# Side-chain replacements in a nanobody against RsfS

The target is the bacterial ribosomal silencing factor RsfS.

Target sequence: MNVEEKAKRCAELAGDYKAEQIVLLNVQGLCSYADYFVICSGRSTRQVQGIADHIEQEMKKHGIRPLGVEGLREGHWVLMDYDDVIVHIFYEPIREIYDLEGLWIDAKTEYLSTVQG

Starting nanobody, numbered sequentially along the chain: EVQLVESGGGLVQPGGSLRLSCAASGFIFRFATLSWVRQAPGKGLEWVATINNDGSETDYVDSVQGRFTISRDNAKKSLYLQMNSLRAEDTAVYYCAREIPFLYAGSGLYDKRGQGTLVTVSS

Backbone model:
Amino acid sequence: MNVEEKAKRCAELAGDYKAEQIVLLNVQGLCSYADYFVICSGRSTRQVQGIADHIEQEMKKHGIRPLGVEGLREGHWVLMDYDDVIVHIFYEPIREIYDLEGLWIDAKTEYLSTVQG
Amino acid sequence: EVQLVESGGGLVQPGGSLRLSCAASGFIFRFATLSWVRQAPGKGLEWVATINNDGSETDYVDSVQGRFTISRDNAKKSLYLQMNSLRAEDTAVYYCAREIPFLYAGSGLYDKRGQGTLVTVSS
Repeated sequence: MNVEEKAKRCAELAGDYKAEQIVLLNVQGLCSYADYFVICSGRSTRQVQGIADHIEQEMKKHGIRPLGVEGLREGHWVLMDYDDVIVHIFYEPIREIYDLEGLWIDAKTEYLSTVQG
Repeated sequence: EVQLVESGGGLVQPGGSLRLSCAASGFIFRFATLSWVRQAPGKGLEWVATINNDGSETDYVDSVQGRFTISRDNAKKSLYLQMNSLRAEDTAVYYCAREIPFLYAGSGLYDKRGQGTLVTVSS
């Protein structure tokens, strides 16, 4: 699975668990530690936790485990480190505060349709 | 739980050296831009030094340039400050701090800070 396929798989899995505003940012050449960000939102901290757990569980079936996970307990901003792909799962109001998409404005951005779940 | 635990402070004479350490846990260290900040008695926080996620870029406040060296070991999830040629004005509590991740490096916006380690430079 190449890096773009891995990023899209994480985005699809987020959509399966009803994540909203799913965005892929290609940060190659802009970021020293990753090639893609997958950014999405949950409507509650519990849904954020559920999205993260769903991604981790399904990726494990392909033998892919995260190098680290941060923020899962609070469910405000969960980071999942898949090495060259970083998944950002925000509780929706927290996403508006940080505006990562605006900070990475030079990144090639793909907006995914809401995945029917 | 995010933790930053500083150590290595103490009493030292002017001209002496100390090495501060900061042990990190509970967050993804390789994403972090990390800083040392300090607070002298009765003063506000002063930024001292910053190191980016892989250690390739460092920056220092003018008053410590050439005397202090910031470094990190990502395998040990540790941040260091080597302080040489210490002066009385370096007396402060030194804190290890993480910048809010994925923002501009050197933003000065910190979301995590340790309890601090006291450095006293006194003749």

All structures and effects here are predictions, and none rests on a measurement.

## Phe31Tyr and Asp54His

Binder Phe31 in CDR1 rests against target Tyr33, Asp81 and Ile86, while Asp54 in CDR2 grazes target Ser32. Replacing them with tyrosine and histidine gives a large predicted loss. No reliable complex emerges. The added hydroxyl may be hard to bury, but either replacement could be responsible.

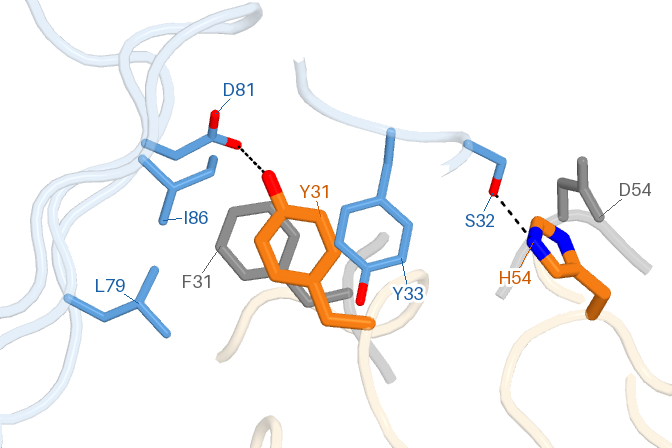
Phe31Tyr and Asp54His near target Ser32, Tyr33 and Ile86, with old side chains gray, new ones orange and target residues blue. These views use one predicted model apiece and draw its polar contacts as dashes; a bond that most other predictions lack is treated as absent in the text.

## Gly26Thr and Arg30His

In CDR1, Gly26 skims target Glu70. Binder Arg30 forms a salt bridge with target Asp81 and hydrogen bonds to the target backbone at Tyr33 and Asp83. The predicted effect is strongly negative, with no dependable placement. Histidine, shorter and mostly neutral, probably cannot maintain arginine's network.

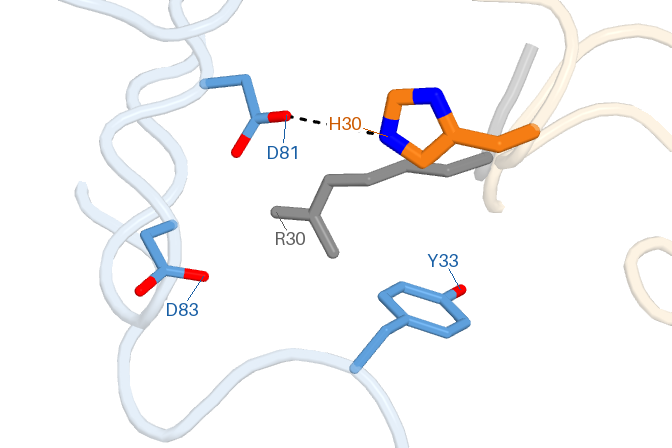
Arg30His beside target Tyr33, Asp81 and Asp83.

## Phe27Leu and Phe31Leu

Both CDR1 rings become leucine: Phe27 lies against target Glu70, and Phe31 against target Tyr33, Asp81 and Ile86. The result is a predicted gain, making this the best design so far.

Binder Leu27 only brushes Glu70, Leu31 keeps target Tyr33 and Ile86, and binder Asn53 eases off Tyr33. These reduced contacts do not explain the gain, though a smaller side chain may fit more comfortably.

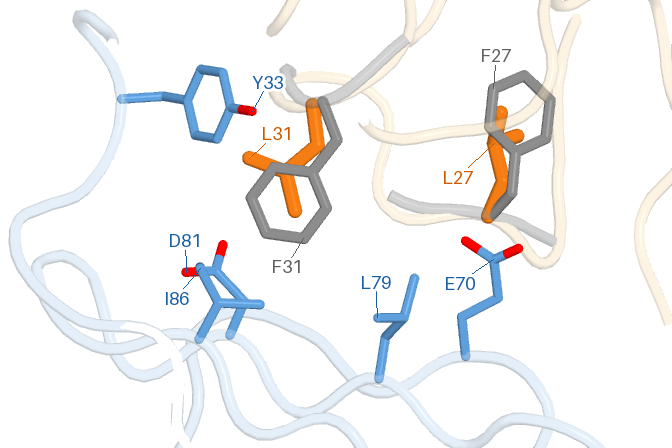
Phe27Leu and Phe31Leu with target Tyr33, Glu70 and Ile86.

## Leu27His, Ile28Gln and Phe102Ile

Binder Leu27 grazes target Glu70. Its neighbor Ile28 covers target strand residues Gly68, Val69, Glu70, Leu79 and Asp81, with a backbone hydrogen bond to Glu70. In CDR3, Phe102 meets target Tyr33, Phe37, Trp77, Leu79 and His88. Together the replacements bring a predicted loss.

Gln28 hydrogen bonds to target Asp81 but gives up Val69, Glu70 and Leu79. Ile102 reaches target Ile39 and Leu100 and makes a backbone hydrogen bond to Trp104. Lost packing at position 28 may outweigh anything gained in CDR3.

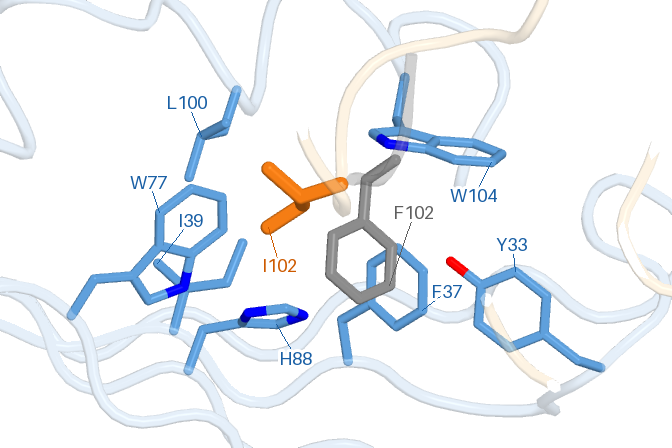
Phe102Ile among target Phe37, Ile39, Trp77 and Trp104.

## Leu31Arg, Phe102Met and Leu103His

Binder Leu31 touches target Tyr33 and Ile86, Phe102 occupies the aromatic pocket around target Trp77, and binder Leu103 meets the target's own Leu103. A large predicted loss follows, without a trustworthy pose. Charge and polarity probably suit these greasy surfaces poorly.

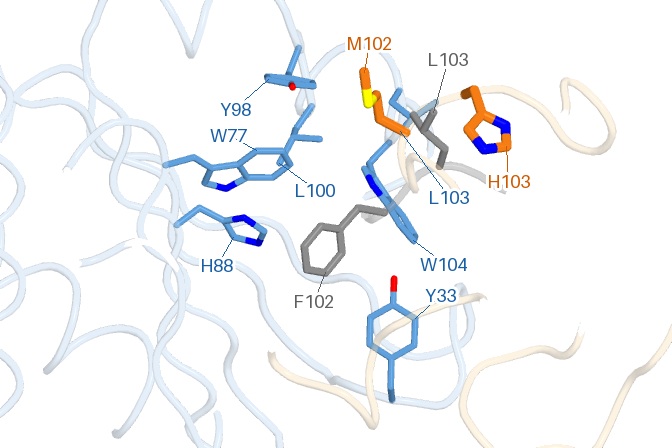
Phe102Met and Leu103His laid onto the earlier pose, near target Trp77, His88 and Leu103.

## Arg30Lys and Asp54Leu

Binder Arg30 links to target Asp81 and the nearby backbone, while binder Asp54 hardly reaches target Ser32. Here the predicted effect is negative.

Lys30 keeps the salt bridge but drops the backbone hydrogen bonds. Leu54 settles against Ser32, and the contact between the two chains' Leu103 residues disappears. Charge alone seems an incomplete substitute for arginine's branched hydrogen-bonding group.

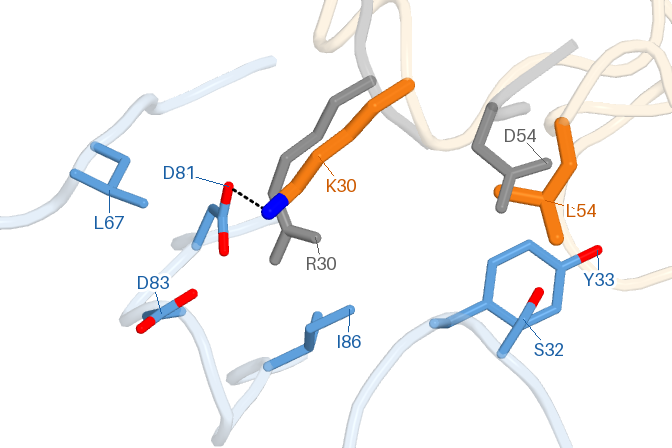
Arg30Lys and Asp54Leu near target Ser32, Tyr33, Asp81 and Asp83.

## Leu31Trp, Arg98Tyr and Phe102Tyr

Binder Leu31 sits on target Tyr33 and Ile86. In CDR3, Arg98 pairs with target Glu70 and Phe102 fills the aromatic pocket. This variant shows a large predicted loss and cannot be placed reliably. Crowding and removal of the salt bridge are both plausible causes.

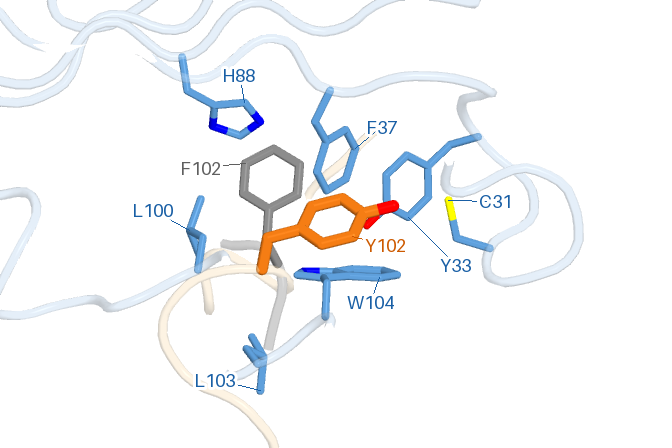
Phe102Tyr laid onto the earlier pose, among target Tyr33, Phe37 and His88.

## Leu31Ile and Phe102Ser

Binder Leu31 contacts target Tyr33 and Ile86, and binder Phe102 nestles among the pocket's rings. Switching to isoleucine and serine produces a predicted loss.

Ile31 keeps its partners and adds target Leu79, whereas Ser102 only grazes target Leu103 and Trp104. The vacated pocket is the likelier cause, since serine offers little nonpolar surface.

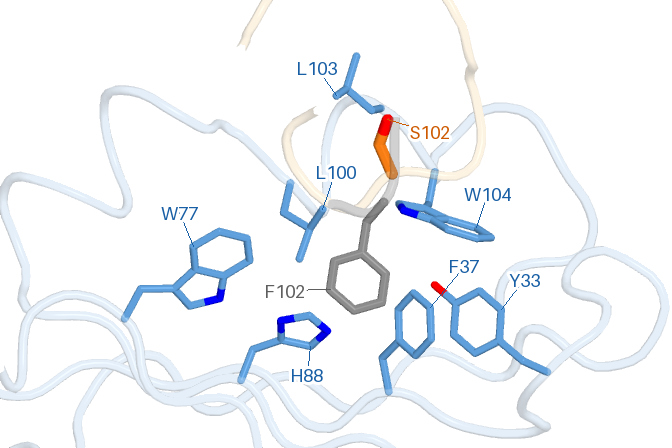
Phe102Ser with target Phe37, Trp77, Leu103 and Trp104.

## Asn53Phe and Arg98Tyr

Binder Asn53 in CDR2 lightly touches target Ser32 and Tyr33, and binder Arg98 forms the salt bridge to target Glu70. With rings at both positions, the predicted effect is strongly negative. No credible complex results, possibly because tyrosine cannot balance the glutamate's charge.

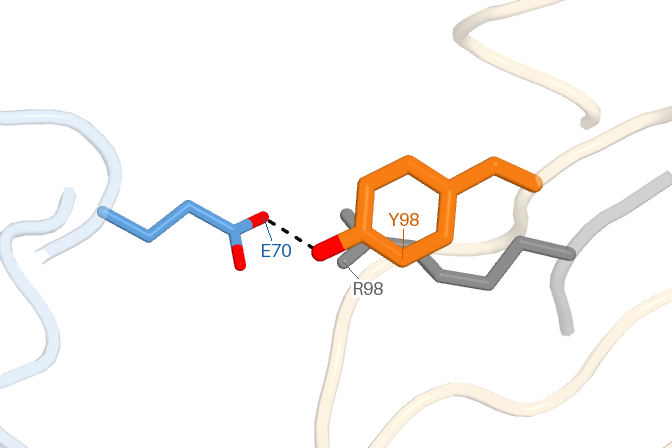
Arg98Tyr beside target Glu70.

## Leu27His and Phe102Lys

Binder Leu27 has only glancing contact with target Glu70, while binder Phe102 lies against target Phe37, Trp77 and their neighbors. The pair of replacements yields a large predicted loss and an uncertain pose. Burying lysine's charge in that pocket is probably costly.

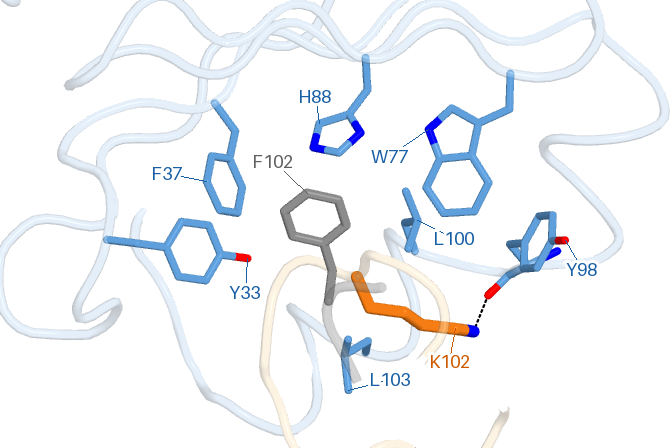
Phe102Lys among target Phe37, Trp77 and His88.

## Leu27Ala and Phe102Tyr

This variant trims binder Leu27, beside target Glu70, and adds a hydroxyl to binder Phe102 in the pocket. The predicted loss is large, leaving no reliable contacts to inspect. The pocket may lack room or a partner for the hydroxyl, though alanine could also contribute.

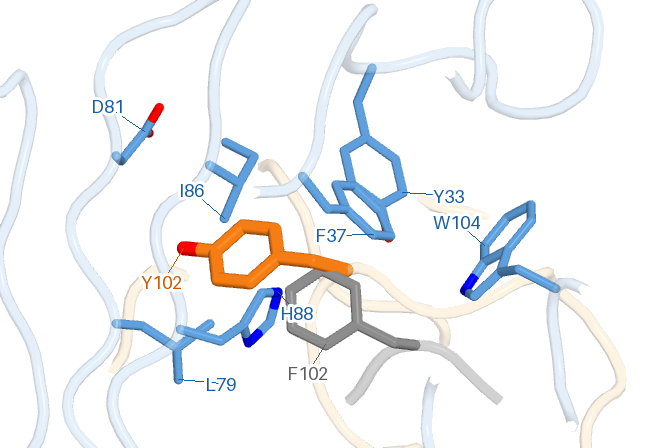
Phe102Tyr near target Tyr33, Phe37, Leu79 and His88.

## Ile28His and Asn53Val

Binder Ile28 spans the target strands around Val69 and Leu79, and binder Asn53 skims target Ser32 and Tyr33. Their replacement has a strongly negative predicted effect.

His28 keeps the backbone bond to target Glu70, touches Leu67 and hydrogen bonds to Asp81, but no longer packs against Val69, Glu70 or Leu79. Val53 rests on target Tyr33. As with glutamine at 28, a new polar bond apparently fails to repay the lost packing.

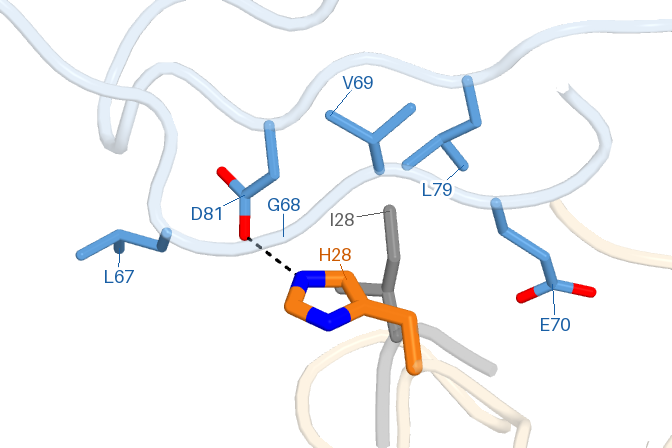
Ile28His over target Leu67, Val69, Glu70, Leu79 and Asp81.

## Arg30Tyr, Asn53Phe and Phe102Tyr

On the binder, Arg30 pairs with target Asp81, Asn53 brushes target Ser32 and Tyr33, and Phe102 sits in the pocket. The outcome is a large predicted loss with no convincing pose. Losing arginine's network and adding a pocket hydroxyl could both matter.

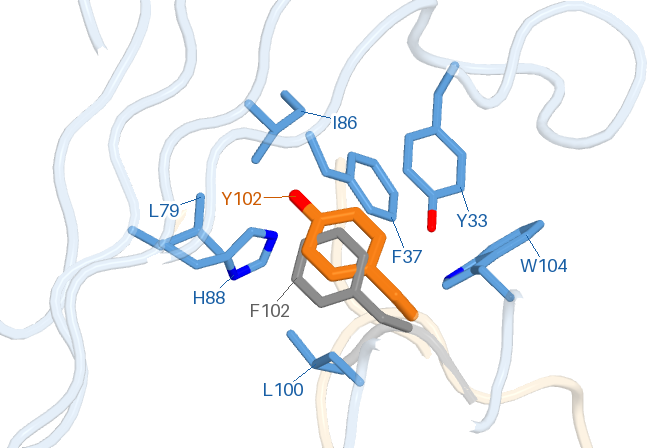
Phe102Tyr with target Tyr33, Phe37, Ile86 and His88.

## Leu31Ile, Phe102Ile and Tyr104Pro

Binder Leu31 touches target Tyr33 and Ile86, binder Phe102 occupies the pocket, and Tyr104 in CDR3 has no lasting target contact. The predicted gain is large, and this becomes the best design so far.

Ile102 trades target Tyr33 and Leu79 for Ile39, Phe90 and Leu100, keeps Phe37, Trp77 and His88, and forms a backbone hydrogen bond to Trp104. Pro104 lies against target Leu103 and Trp104, while Ile31 retains only target Tyr33. Binder Arg30 adds packing with target Leu67 and a salt bridge to Asp83, and binder Asn53 hydrogen bonds to target Ser32.

Proline may stiffen CDR3 in a shape that seats the branched isoleucine well. Each isoleucine also appears in an earlier losing variant, so the credit belongs to the combination.

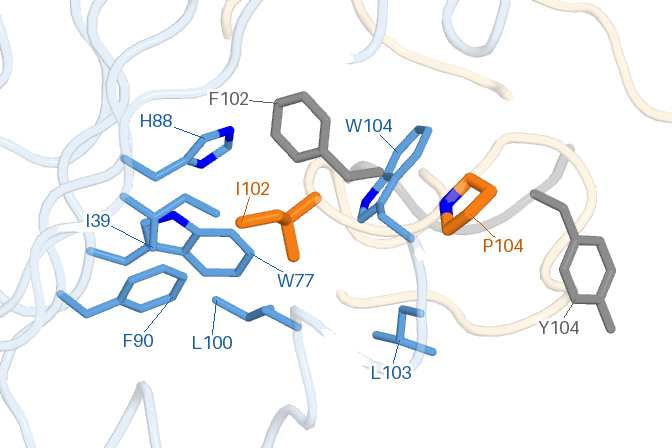
Phe102Ile and Tyr104Pro with target Ile39, Phe90, Leu100, Leu103 and Trp104.

## Leu27Phe, Asn53His and Ile102Leu

In the updated binder, Leu27 grazes target Glu70, Asn53 bonds to target Ser32, and Ile102 reaches target Phe37 and Ile39 within the pocket. These replacements lead to a predicted loss.

Phe27 still only grazes Glu70, binder Val2 loses its contact there, and His53 keeps the Ser32 bond. Leu102 picks up target Tyr98 but leaves Phe37 and Ile39, suggesting that the position of the branch matters.

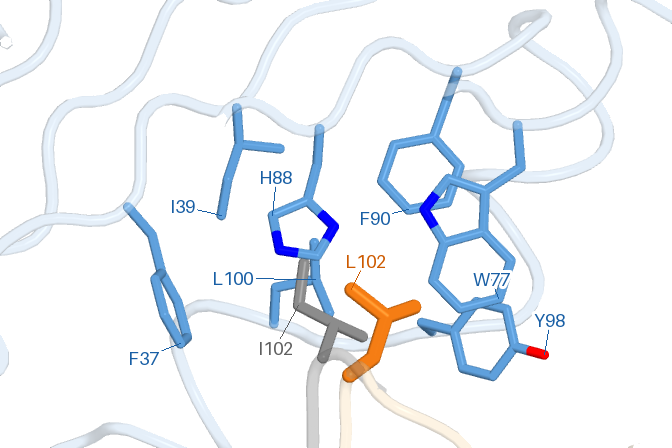
Ile102Leu among target Phe37, Ile39, Trp77 and Tyr98.

## Ile28Val, Asn52Tyr and Asn53Thr

Binder Ile28 covers the target strands. In CDR2, Asn52 has no stable partner and Asn53 contacts target Ser32 and Tyr33. The predicted effect is about neutral, so the best design so far stays.

Val28 preserves isoleucine's contacts, Tyr52 finds no steady partner, and Thr53 keeps Tyr33 without the Ser32 bond. Binder Ile31 gains target Leu79 and Ile86, perhaps offsetting that bond and the lost salt bridge from binder Arg30 to target Asp83.

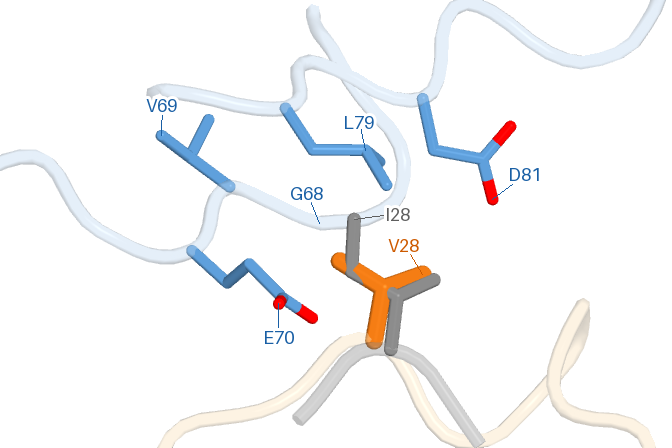
Ile28Val over target Gly68, Val69, Glu70 and Leu79.

## Arg30Tyr, Ile31Phe and Arg98Val

Binder Arg30 pairs with target Asp81 and Asp83, Ile31 rests on target Tyr33, and Arg98 pairs with target Glu70. Replacing all three gives a large predicted loss and no dependable complex. Leaving these acidic residues without their arginines is a likely cause.

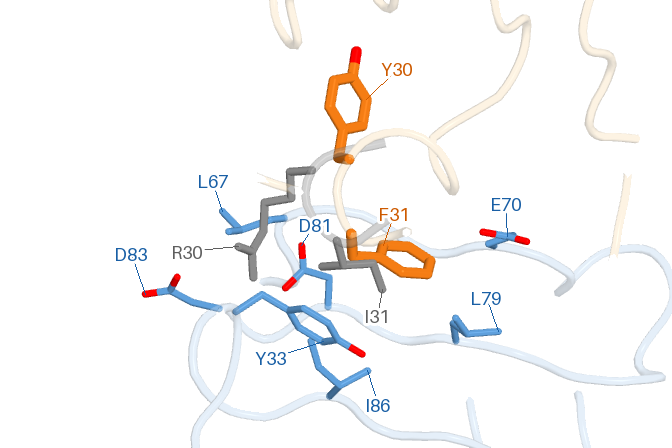
Arg30Tyr and Ile31Phe laid onto the earlier pose, near target Tyr33, Asp81 and Asp83.

## The final design and what the predictions favor

The best design overall carries Phe27Leu, Phe31Ile, Phe102Ile and Tyr104Pro. It shows a large predicted gain over the start, with moderate confidence in the modelled interface.

Final sequence: EVQLVESGGGLVQPGGSLRLSCAASGLIFRIATLSWVRQAPGKGLEWVATINNDGSETDYVDSVQGRFTISRDNAKKSLYLQMNSLRAEDTAVYYCAREIPILPAGSGLYDKRGQGTLVTVSS

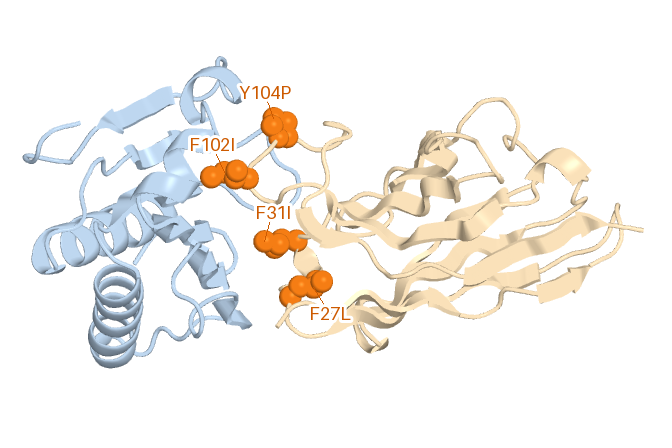
The final complex, with the target pale blue, the binder pale orange and side chains that differ from the start as orange spheres.

In the binder's CDR1, the predictions favor isoleucine or valine at 28 against the target strands, and isoleucine or leucine at 31 against target Tyr33. They favor arginines at 30 and 98, the first facing target Asp81 and Asp83, the second Glu70. In CDR3, they favor Ile102 in the hydrophobic pocket, with Leu103 and Pro104 covering the target's Leu103 and Trp104 patch.

They disfavor variants that remove either arginine, put glutamine or histidine at 28, put bulky or charged residues at 31, or place serine, lysine or tyrosine at 102. Every variant combines replacements, so these preferences for individual positions remain inferences.